# Nanobody mutations at the interface with a Streptomyces DUF4242 protein

The target is a DUF4242 domain-containing protein from Streptomyces, possibly represented here by a single domain. Its binding site combines an exposed β-strand, nearby arginines and an acidic helix.

Target sequence: MYLVHARLRTVPPAEVPDDLREAARTGLCPADGVEHLAVHPQSADLFTLGFYLLSDSLEEAEQHAESVCRRLLAARALPESRLLGVGVPLMPVSLPDRWADSR

Starting nanobody (VHH) sequence: QVQLQESGGGLVQAGGSLRLSCAASGRTFSTLVMGWFRQAPGKEREFVAAVSRSGGSTYYADSVKGRFTISRDNAKNTVFLQMNSLKPEDTAVYYCAGNKENFHYFEDEFYDYWGKGTQVTVSS

In silico complex, binder last:
Amino acid sequence: MYLVHARLRTVPPAEVPDDLREAARTGLCPADGVEHLAVHPQSADLFTLGFYLLSDSLEEAEQHAESVCRRLLAARALPESRLLGVGVPLMPVSLPDRWADSR
Amino acid sequence: QVQLQESGGGLVQAGGSLRLSCAASGRTFSTLVMGWFRQAPGKEREFVAAVSRSGGSTYYADSVKGRFTISRDNAKNTVFLQMNSLKPEDTAVYYCAGNKENFHYFEDEFYDYWGKGTQVTVSS
């Protein structure tokens, strides 16, 4: 299980919607292969998605996260945004059976 | 502080290959995510490729996937860009860049250190 962060900025600059978490999760489909999606608003126009992925390698997980993130943008499941980058958080997490996206 | 110096640019025929090198000075090279960007005349600087601190993870712009390979040698403080099947649209100044976060940014604004660039010209 890998946790991969994708960081995005709204374009044009606009406040991140209050329903971002619900909209992003509703936009996922089974073919995306995402076990869980965490959503972290960070500032007015900046937010982070956390993808929990079953991949064979970190490189596969990072590429998988980028691919799903771009699909969600194309499907308009996210506010119009620019994908700034992908990476791994400093503290890896185990698979959450009761994960609450409160961070 | 890190200082970056690119080399290996030049003139090459379409379909040819070049290998760019970026030598880093300073003791913190292995703590940086390294990348290559390029800028053609009259265009914005664009992302080409990035490589993790260890070299285990790589990212490529769609326009170069399958043709370009980024790699690094932390013992020699060097990052490389192998460019194969070159096209005239690959003509640009190529920049080596490093960022202090363990994060593969696709935007130049997040990179902390920059080389001076090396010219690559691909003739038809």

Numbering is sequential along each chain and follows no antibody scheme. All structures and binding outcomes described here are computed, not measured.

In the starting model, the binder's CDR3 loop runs along target Leu83–Gly87, making backbone hydrogen bonds to Leu84 and Val86. Its glutamates form salt bridges with target Arg7, Arg9 and Arg82, while CDR2 meets the target helix at Glu59 and Glu62. Every mutation is in the binder, and each mutant is made from and compared with the incumbent, the best design so far.

## His104→Phe

Predicted binding under His104→Phe, in CDR3, is improved. Histidine contacts the target through a backbone hydrogen bond with Val86. Phenylalanine keeps that bond and also rests against target Glu62, probably covering the hydrocarbon part of its side chain. This mutant becomes the incumbent.

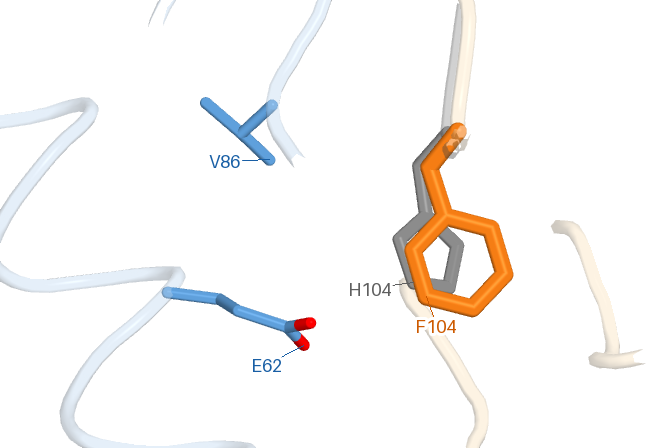
His104→Phe beside target Glu62 and Val86, with the old side chain in gray, the new one in orange and target residues in blue. Each close-up shows one of several predicted models, with close polar atoms joined by dashes; the discussion ignores those that don't recur across predictions.

## Phe103→Tyr

For Phe103→Tyr, in CDR3, the predicted binding outlook is negative. Phenylalanine lies across target His5, Arg7 and Gly85–Gly87. Tyrosine adds a hydrogen bond to His5 but loses contact with Gly85, suggesting that the polar bond does not repay a poorer fit against the strand.

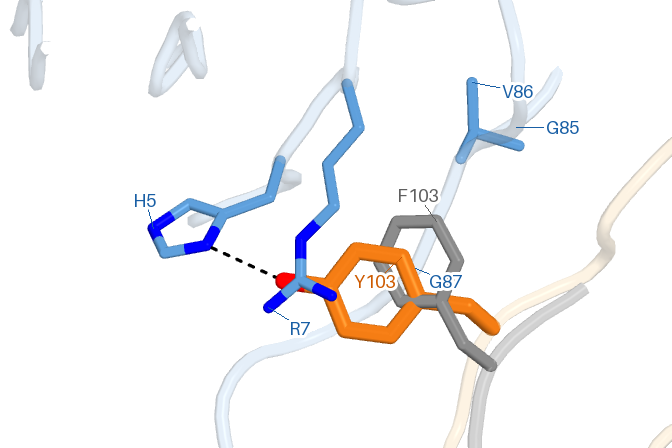
Phe103→Tyr with target His5, Arg7 and Gly85–Gly87.

## Asn102→Ser and Phe104→Tyr

The CDR3 pair Asn102→Ser and Phe104→Tyr is a predicted loss for binding. Serine, like asparagine, only grazes the target near Leu90. Tyrosine retains the packing against target Glu62 and the backbone bond to Val86. These contacts do not explain the decline, and neither mutation is isolated.

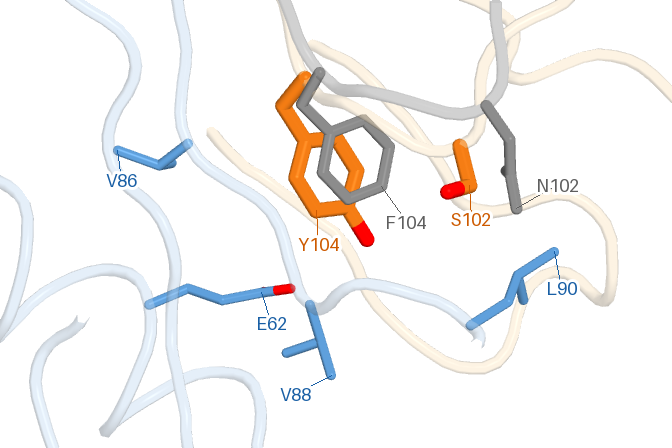
Asn102→Ser and Phe104→Tyr with target Glu62, Val86, Val88 and Leu90.

## Ser30→Asp and Gly55→Thr

Modelled binding under Ser30→Asp in CDR1 and Gly55→Thr in CDR2 is greatly improved. Position 30 has no lasting target contact before or after. Threonine at 55 reaches target Leu58, which glycine did not. Nearby, binder Ser57 also gains contact with Leu58, and binder Thr58 gains hydrogen bonding to target Glu59, including a backbone bond.

Closer seating of CDR2 on the helix is a plausible cause, although the mutations are not tested separately. Both join Phe104 in the new incumbent.

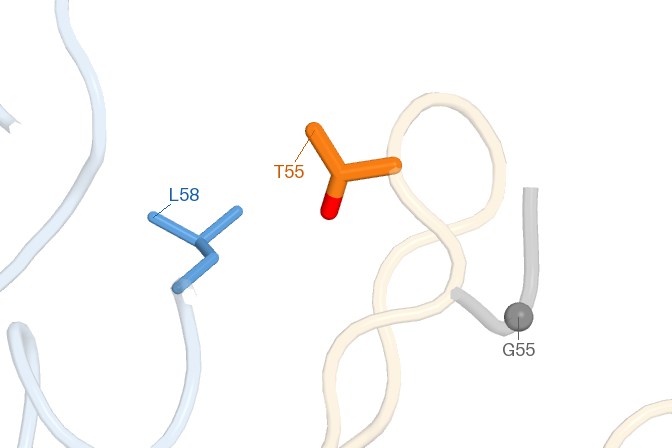
Gly55→Thr beside target Leu58, with the old binder superimposed on the new pose.

## Phe106→Tyr

The computed binding outlook for Phe106→Tyr, in CDR3, is strongly negative. Phenylalanine sits between target Glu66 on the helix and Leu83–Val86 on the strand, with a backbone bond to Leu84. The mutant yields no reliable binding pose. The site may lack room for the added hydroxyl, or may bury it without a partner.

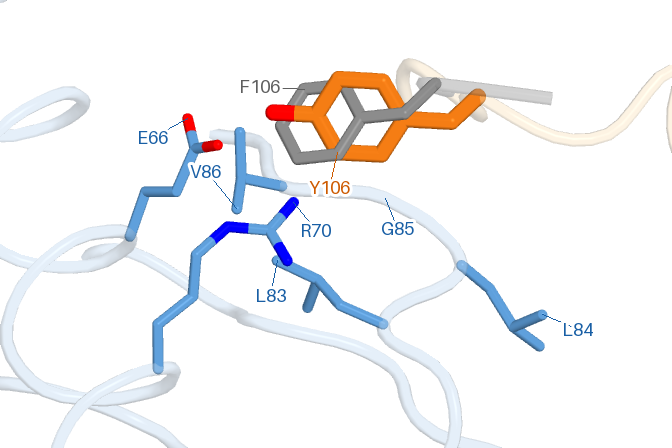
Phe106→Tyr with target Glu66, Arg70 and Leu83–Val86.

## Tyr59→Ile and Phe106→Asn

Tyr59→Ile in CDR2 with Phe106→Asn in CDR3 is a large predicted loss for binding. In the incumbent, binder Tyr59 packs against target Glu62, Gln63 and Val86 and hydrogen-bonds to Glu66 and the Glu62 backbone. The mutant cannot be placed with confidence. Both mutations remove rings that span helix and strand, which probably matters, but their shares are unknown.

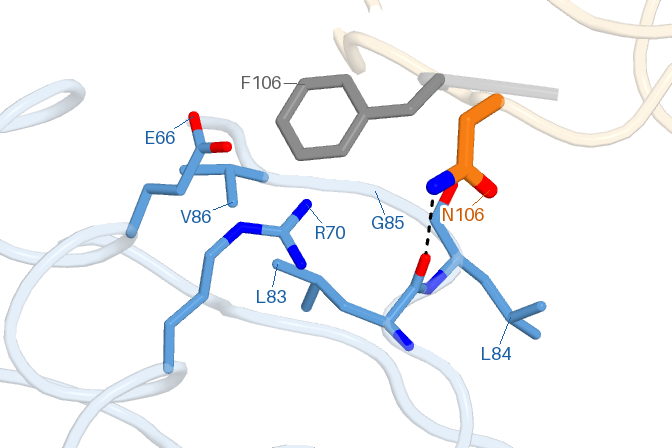
Phe106→Asn with target Glu66, Arg70 and Leu83–Val86.

## Phe106→Leu

Predicted binding under Phe106→Leu is severely impaired. Leucine keeps the backbone bond to target Leu84 and the packing along Leu83–Gly85, but no longer reaches Glu66 or Val86. Hydrophobic character alone appears insufficient without the reach and flat face of the ring.

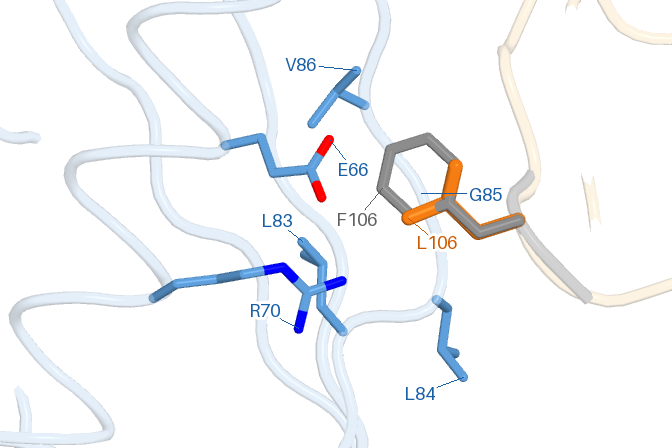
Phe106→Leu with target Glu66, Arg70 and Leu83–Val86.

## Tyr105→Pro

For Tyr105→Pro, in CDR3, the modelled binding outlook is strongly negative. Tyrosine hydrogen-bonds to target Arg7 and leans on Leu84, whereas the proline mutant has no dependable pose. Besides removing that side chain, proline restricts the backbone and may distort the segment that pairs with the target strand.

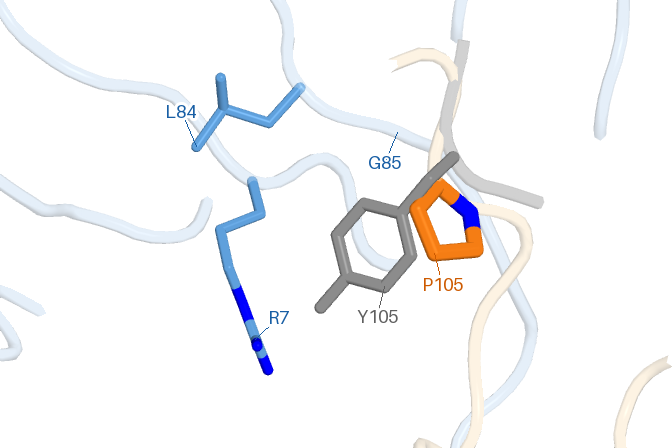
Tyr105→Pro with target Arg7, Leu84 and Gly85.

## Phe106→Gly

Phe106→Gly counts as a major loss for predicted binding. The ring's packing across helix and strand disappears, as does the backbone bond, leaving only a glancing contact with target Leu84. This suggests that the side chain also helps hold the backbone in its pairing position.

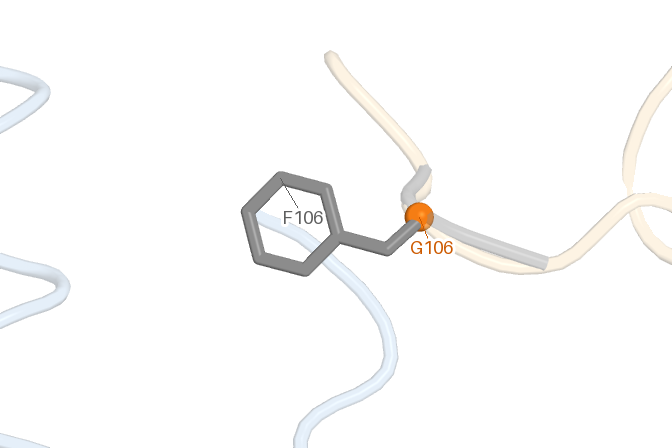
Phe106→Gly, with the old binder superimposed on the new pose and no target residue close enough to draw.

## Phe104→Asp

Computed binding under Phe104→Asp is severely impaired. In the incumbent, the ring rests on target Glu62 and Val86, and the backbone bonds to Val86. No trustworthy pose emerges with aspartate. Loss of the ring and a negative charge beside Glu62 are both likely penalties.

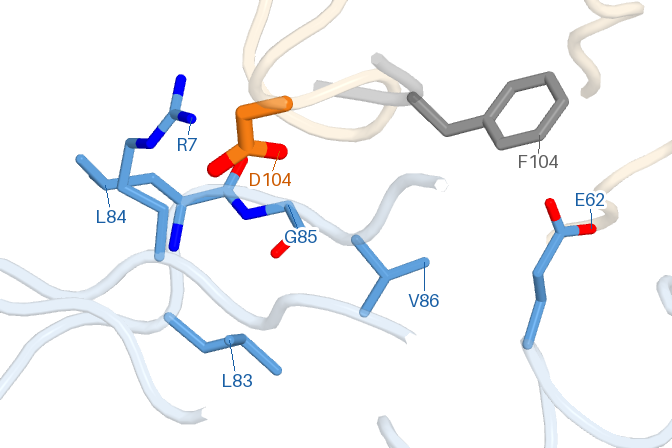
Phe104→Asp superimposed on the earlier design's pose, with target Arg7, Glu62 and Leu83–Val86.

## Tyr105→Met

The predicted binding outlook for Tyr105→Met is strongly negative. Methionine preserves the packing against target Leu84 but lacks the hydrogen bond to Arg7. The position therefore seems to need tyrosine's hydroxyl, its rigid ring or both.

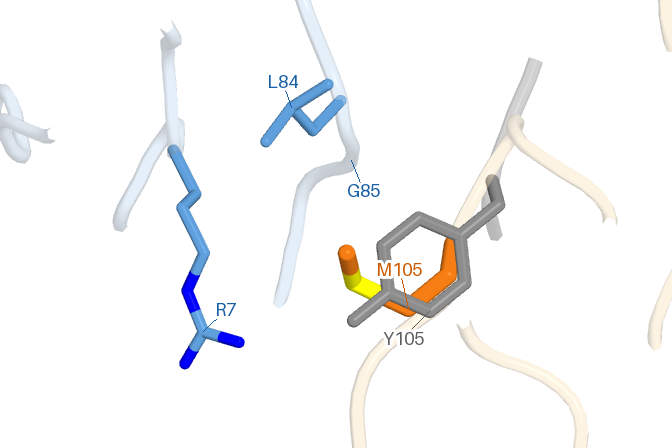
Tyr105→Met with target Arg7, Leu84 and Gly85.

## Arg53→Trp and Thr55→Gly

The CDR2 pair Arg53→Trp and Thr55→Gly is a large predicted loss for binding. Neither residue at 53 engages the target consistently. Glycine at 55 gives up target Leu58, as does binder Ser57, and binder Thr58 loses its backbone bond to target Glu59. In CDR3, Phe104 stops packing against target Val86, although Tyr105 and Glu107 gain contacts with target Arg7 and Leu84, respectively.

Because binder Asp30 is still present, the result supports a role for Thr55 in seating CDR2, though a cost from tryptophan cannot be excluded.

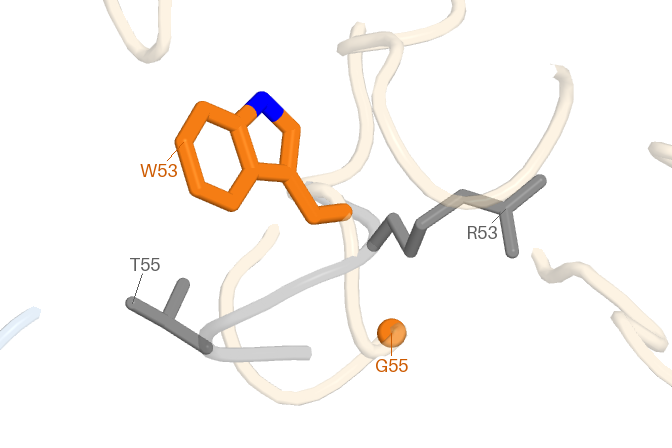
Arg53→Trp and Thr55→Gly, with the old binder superimposed on the new pose and no target residue close enough to draw.

## Ser57→Arg and Asn102→Lys

Modelled binding under Ser57→Arg in CDR2 and Asn102→Lys in CDR3 is greatly impaired. Arginine still lies against target Leu58 and Glu59, but loses serine's hydrogen bond to Glu62 and forms no salt bridge. Lysine loses asparagine's faint contact with target Gly87 and Val88.

Binder Glu107 gains target Leu84, but binder Thr55 leaves target Leu58, binder Thr58 loses its backbone bond, and binder Phe104 no longer packs against target Val86. Arginine's bulk may unseat CDR2 despite its complementary charge, although lysine could also contribute.

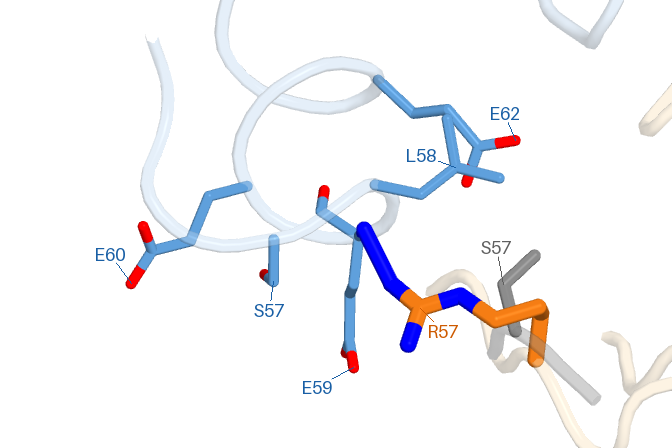
Binder Ser57→Arg with the target's own Ser57, Leu58, Glu59, Glu60 and Glu62.

## Glu101→Thr and Asn102→Phe

For Glu101→Thr with Asn102→Phe, both in CDR3, the computed binding outlook is strongly negative. Threonine forfeits the salt bridge to target Arg7. Phenylalanine packs against target Gly87–Pro89, a stretch that asparagine only brushed, while binder Phe104 loses its packing with target Val86. The lost charge pair may outweigh the new nonpolar contact, but the effects are not separated.

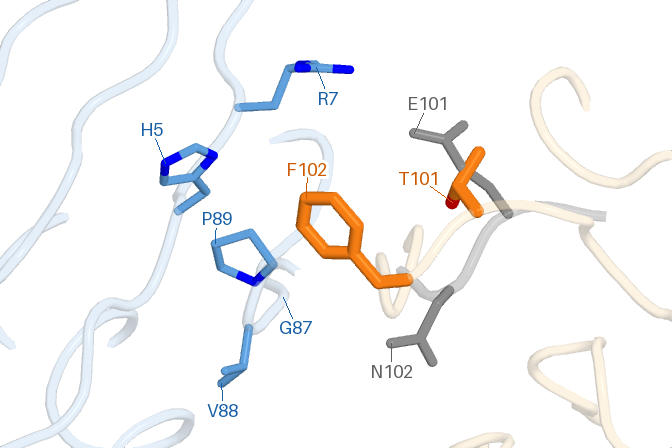
Glu101→Thr and Asn102→Phe with target His5, Arg7 and Gly87–Pro89.

## Phe103→Trp and Phe104→Arg

Phe103→Trp with Phe104→Arg is a major predicted loss for binding. The original rings cover the target from His5 and Arg7 across Val86 to Glu62, and the mutant has no reliable placement. Tryptophan may be too large, and arginine may replace nonpolar packing poorly. Either could account for the result.

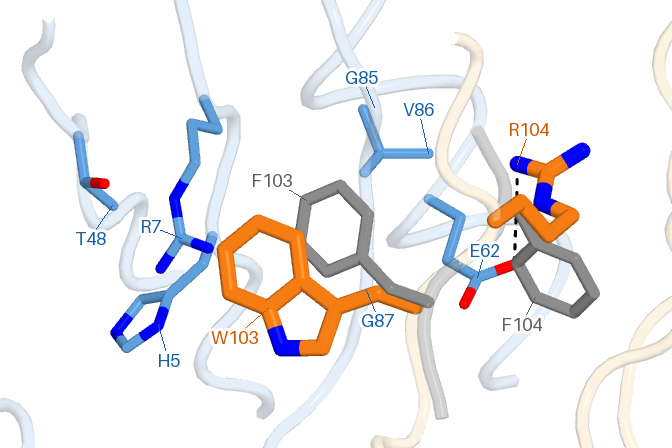
Phe103→Trp and Phe104→Arg with target His5, Arg7, Thr48, Glu62 and Gly85–Gly87.

## Phe104→Lys and Phe106→Leu

Predicted binding under Phe104→Lys and Phe106→Leu is severely impaired. Lysine trades ring packing for a salt bridge with target Glu62, and leucine loses target Glu66, Gly85 and Val86. The backbone bonds persist, and binder Glu107 gains target Leu84. Since leucine alone already carries a large predicted penalty, lysine's own effect is unclear, but its salt bridge does not rescue the mutant.

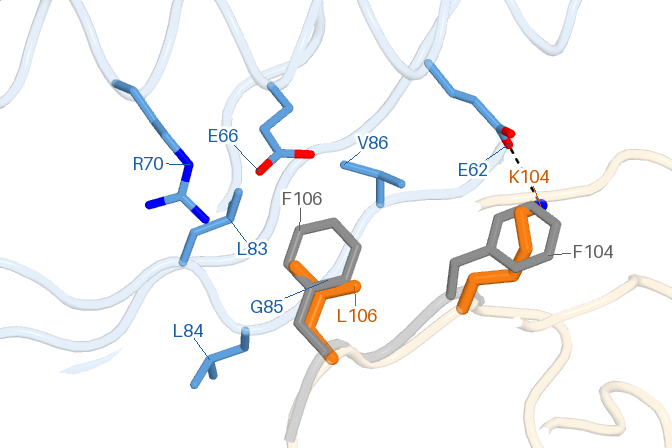
Phe104→Lys and Phe106→Leu with target Glu62, Glu66, Arg70 and Leu83–Val86.

## Asn102→Gln and Phe110→Val

The modelled binding outlook for Asn102→Gln with Phe110→Val, both in CDR3, is strongly negative. Glutamine reaches target Leu90, while valine loses phenylalanine's contact with target Leu84. Binder Glu107 now touches that leucine, but is probably a poor substitute for a nonpolar ring. A cost from glutamine remains possible.

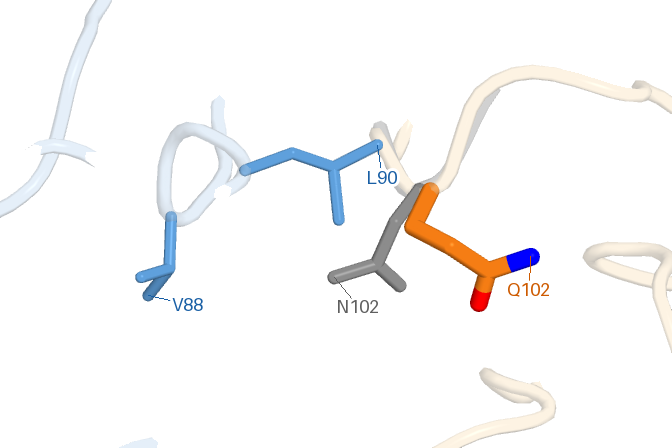
Asn102→Gln with target Val88 and Leu90.

## Asn102→Tyr and Phe104→His

Asn102→Tyr with Phe104→His is a predicted loss for binding. Tyrosine hydrogen-bonds to target His5 and packs against it and Gly87–Pro89. Histidine keeps the backbone pairing but exchanges ring packing for hydrogen bonds to target Glu62 and the Val86 backbone.

Elsewhere, binder Phe103 loses target Gly85 and Gly87, binder Tyr105 gains packing with target Arg7, and binder Glu107 shifts its packing from target Arg82 to Leu84. The decline agrees with the earlier preference for phenylalanine at 104, although the new tyrosine may also displace Phe103.

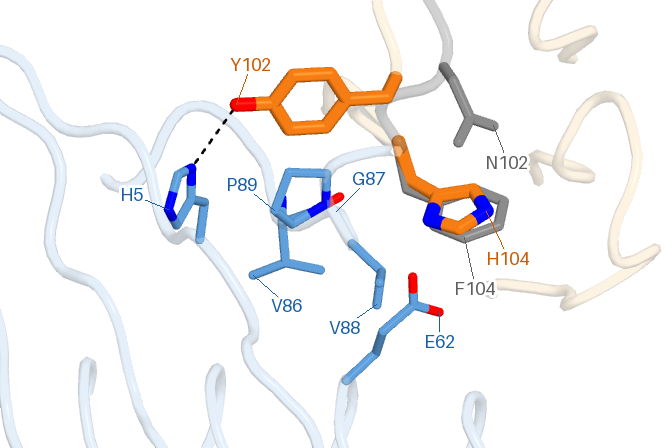
Asn102→Tyr and Phe104→His with target His5, Glu62 and Val86–Pro89.

## Final design: Ser30→Asp, Gly55→Thr and His104→Phe

The best design carries Ser30→Asp, Gly55→Thr and His104→Phe. Its predicted binding is far better than that of the starting nanobody, and its interface is modelled with confidence.

Final sequence: QVQLQESGGGLVQAGGSLRLSCAASGRTFDTLVMGWFRQAPGKEREFVAAVSRSTGSTYYADSVKGRFTISRDNAKNTVFLQMNSLKPEDTAVYYCAGNKENFFYFEDEFYDYWGKGTQVTVSS

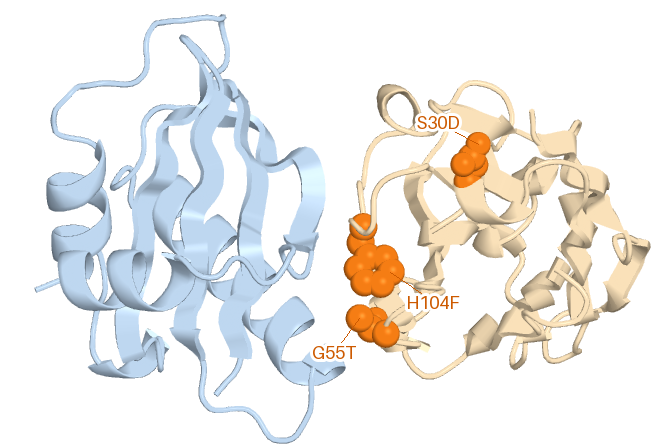
The final complex, with the target in pale blue, the binder in pale orange and side chains that differ from the start as orange spheres.

## What the predictions favor

The predictions favor an aromatic CDR3 segment whose backbone pairs with target Leu84 and Val86. Binder Phe106 spans helix and strand, and tyrosine, leucine and glycine each fall far short there. Phenylalanine is also preferred at binder positions 103 and 104, while tyrosine at 105 combines packing with a hydrogen bond to target Arg7. Around this core, binder Glu101 and Glu107 pair with target Arg7 and Arg82, and binder Phe110 covers target Leu84, though their individual contributions are not isolated.

On the helix, the favored CDR2 has compact polar residues, Thr55, Ser57 and Thr58, against target Leu58, Glu59 and Glu62, with binder Tyr59 reaching across to the strand.

The models argue against shrinking the core rings, adding a hydroxyl at 103 or 106, placing an acid at 104 or putting proline at 105. They offer no support for bulky CDR2 substitutions or changes at 102, although these appear only in double mutants. Where a mutant gains a hydrogen bond or salt bridge at the expense of ring packing, predicted binding falls.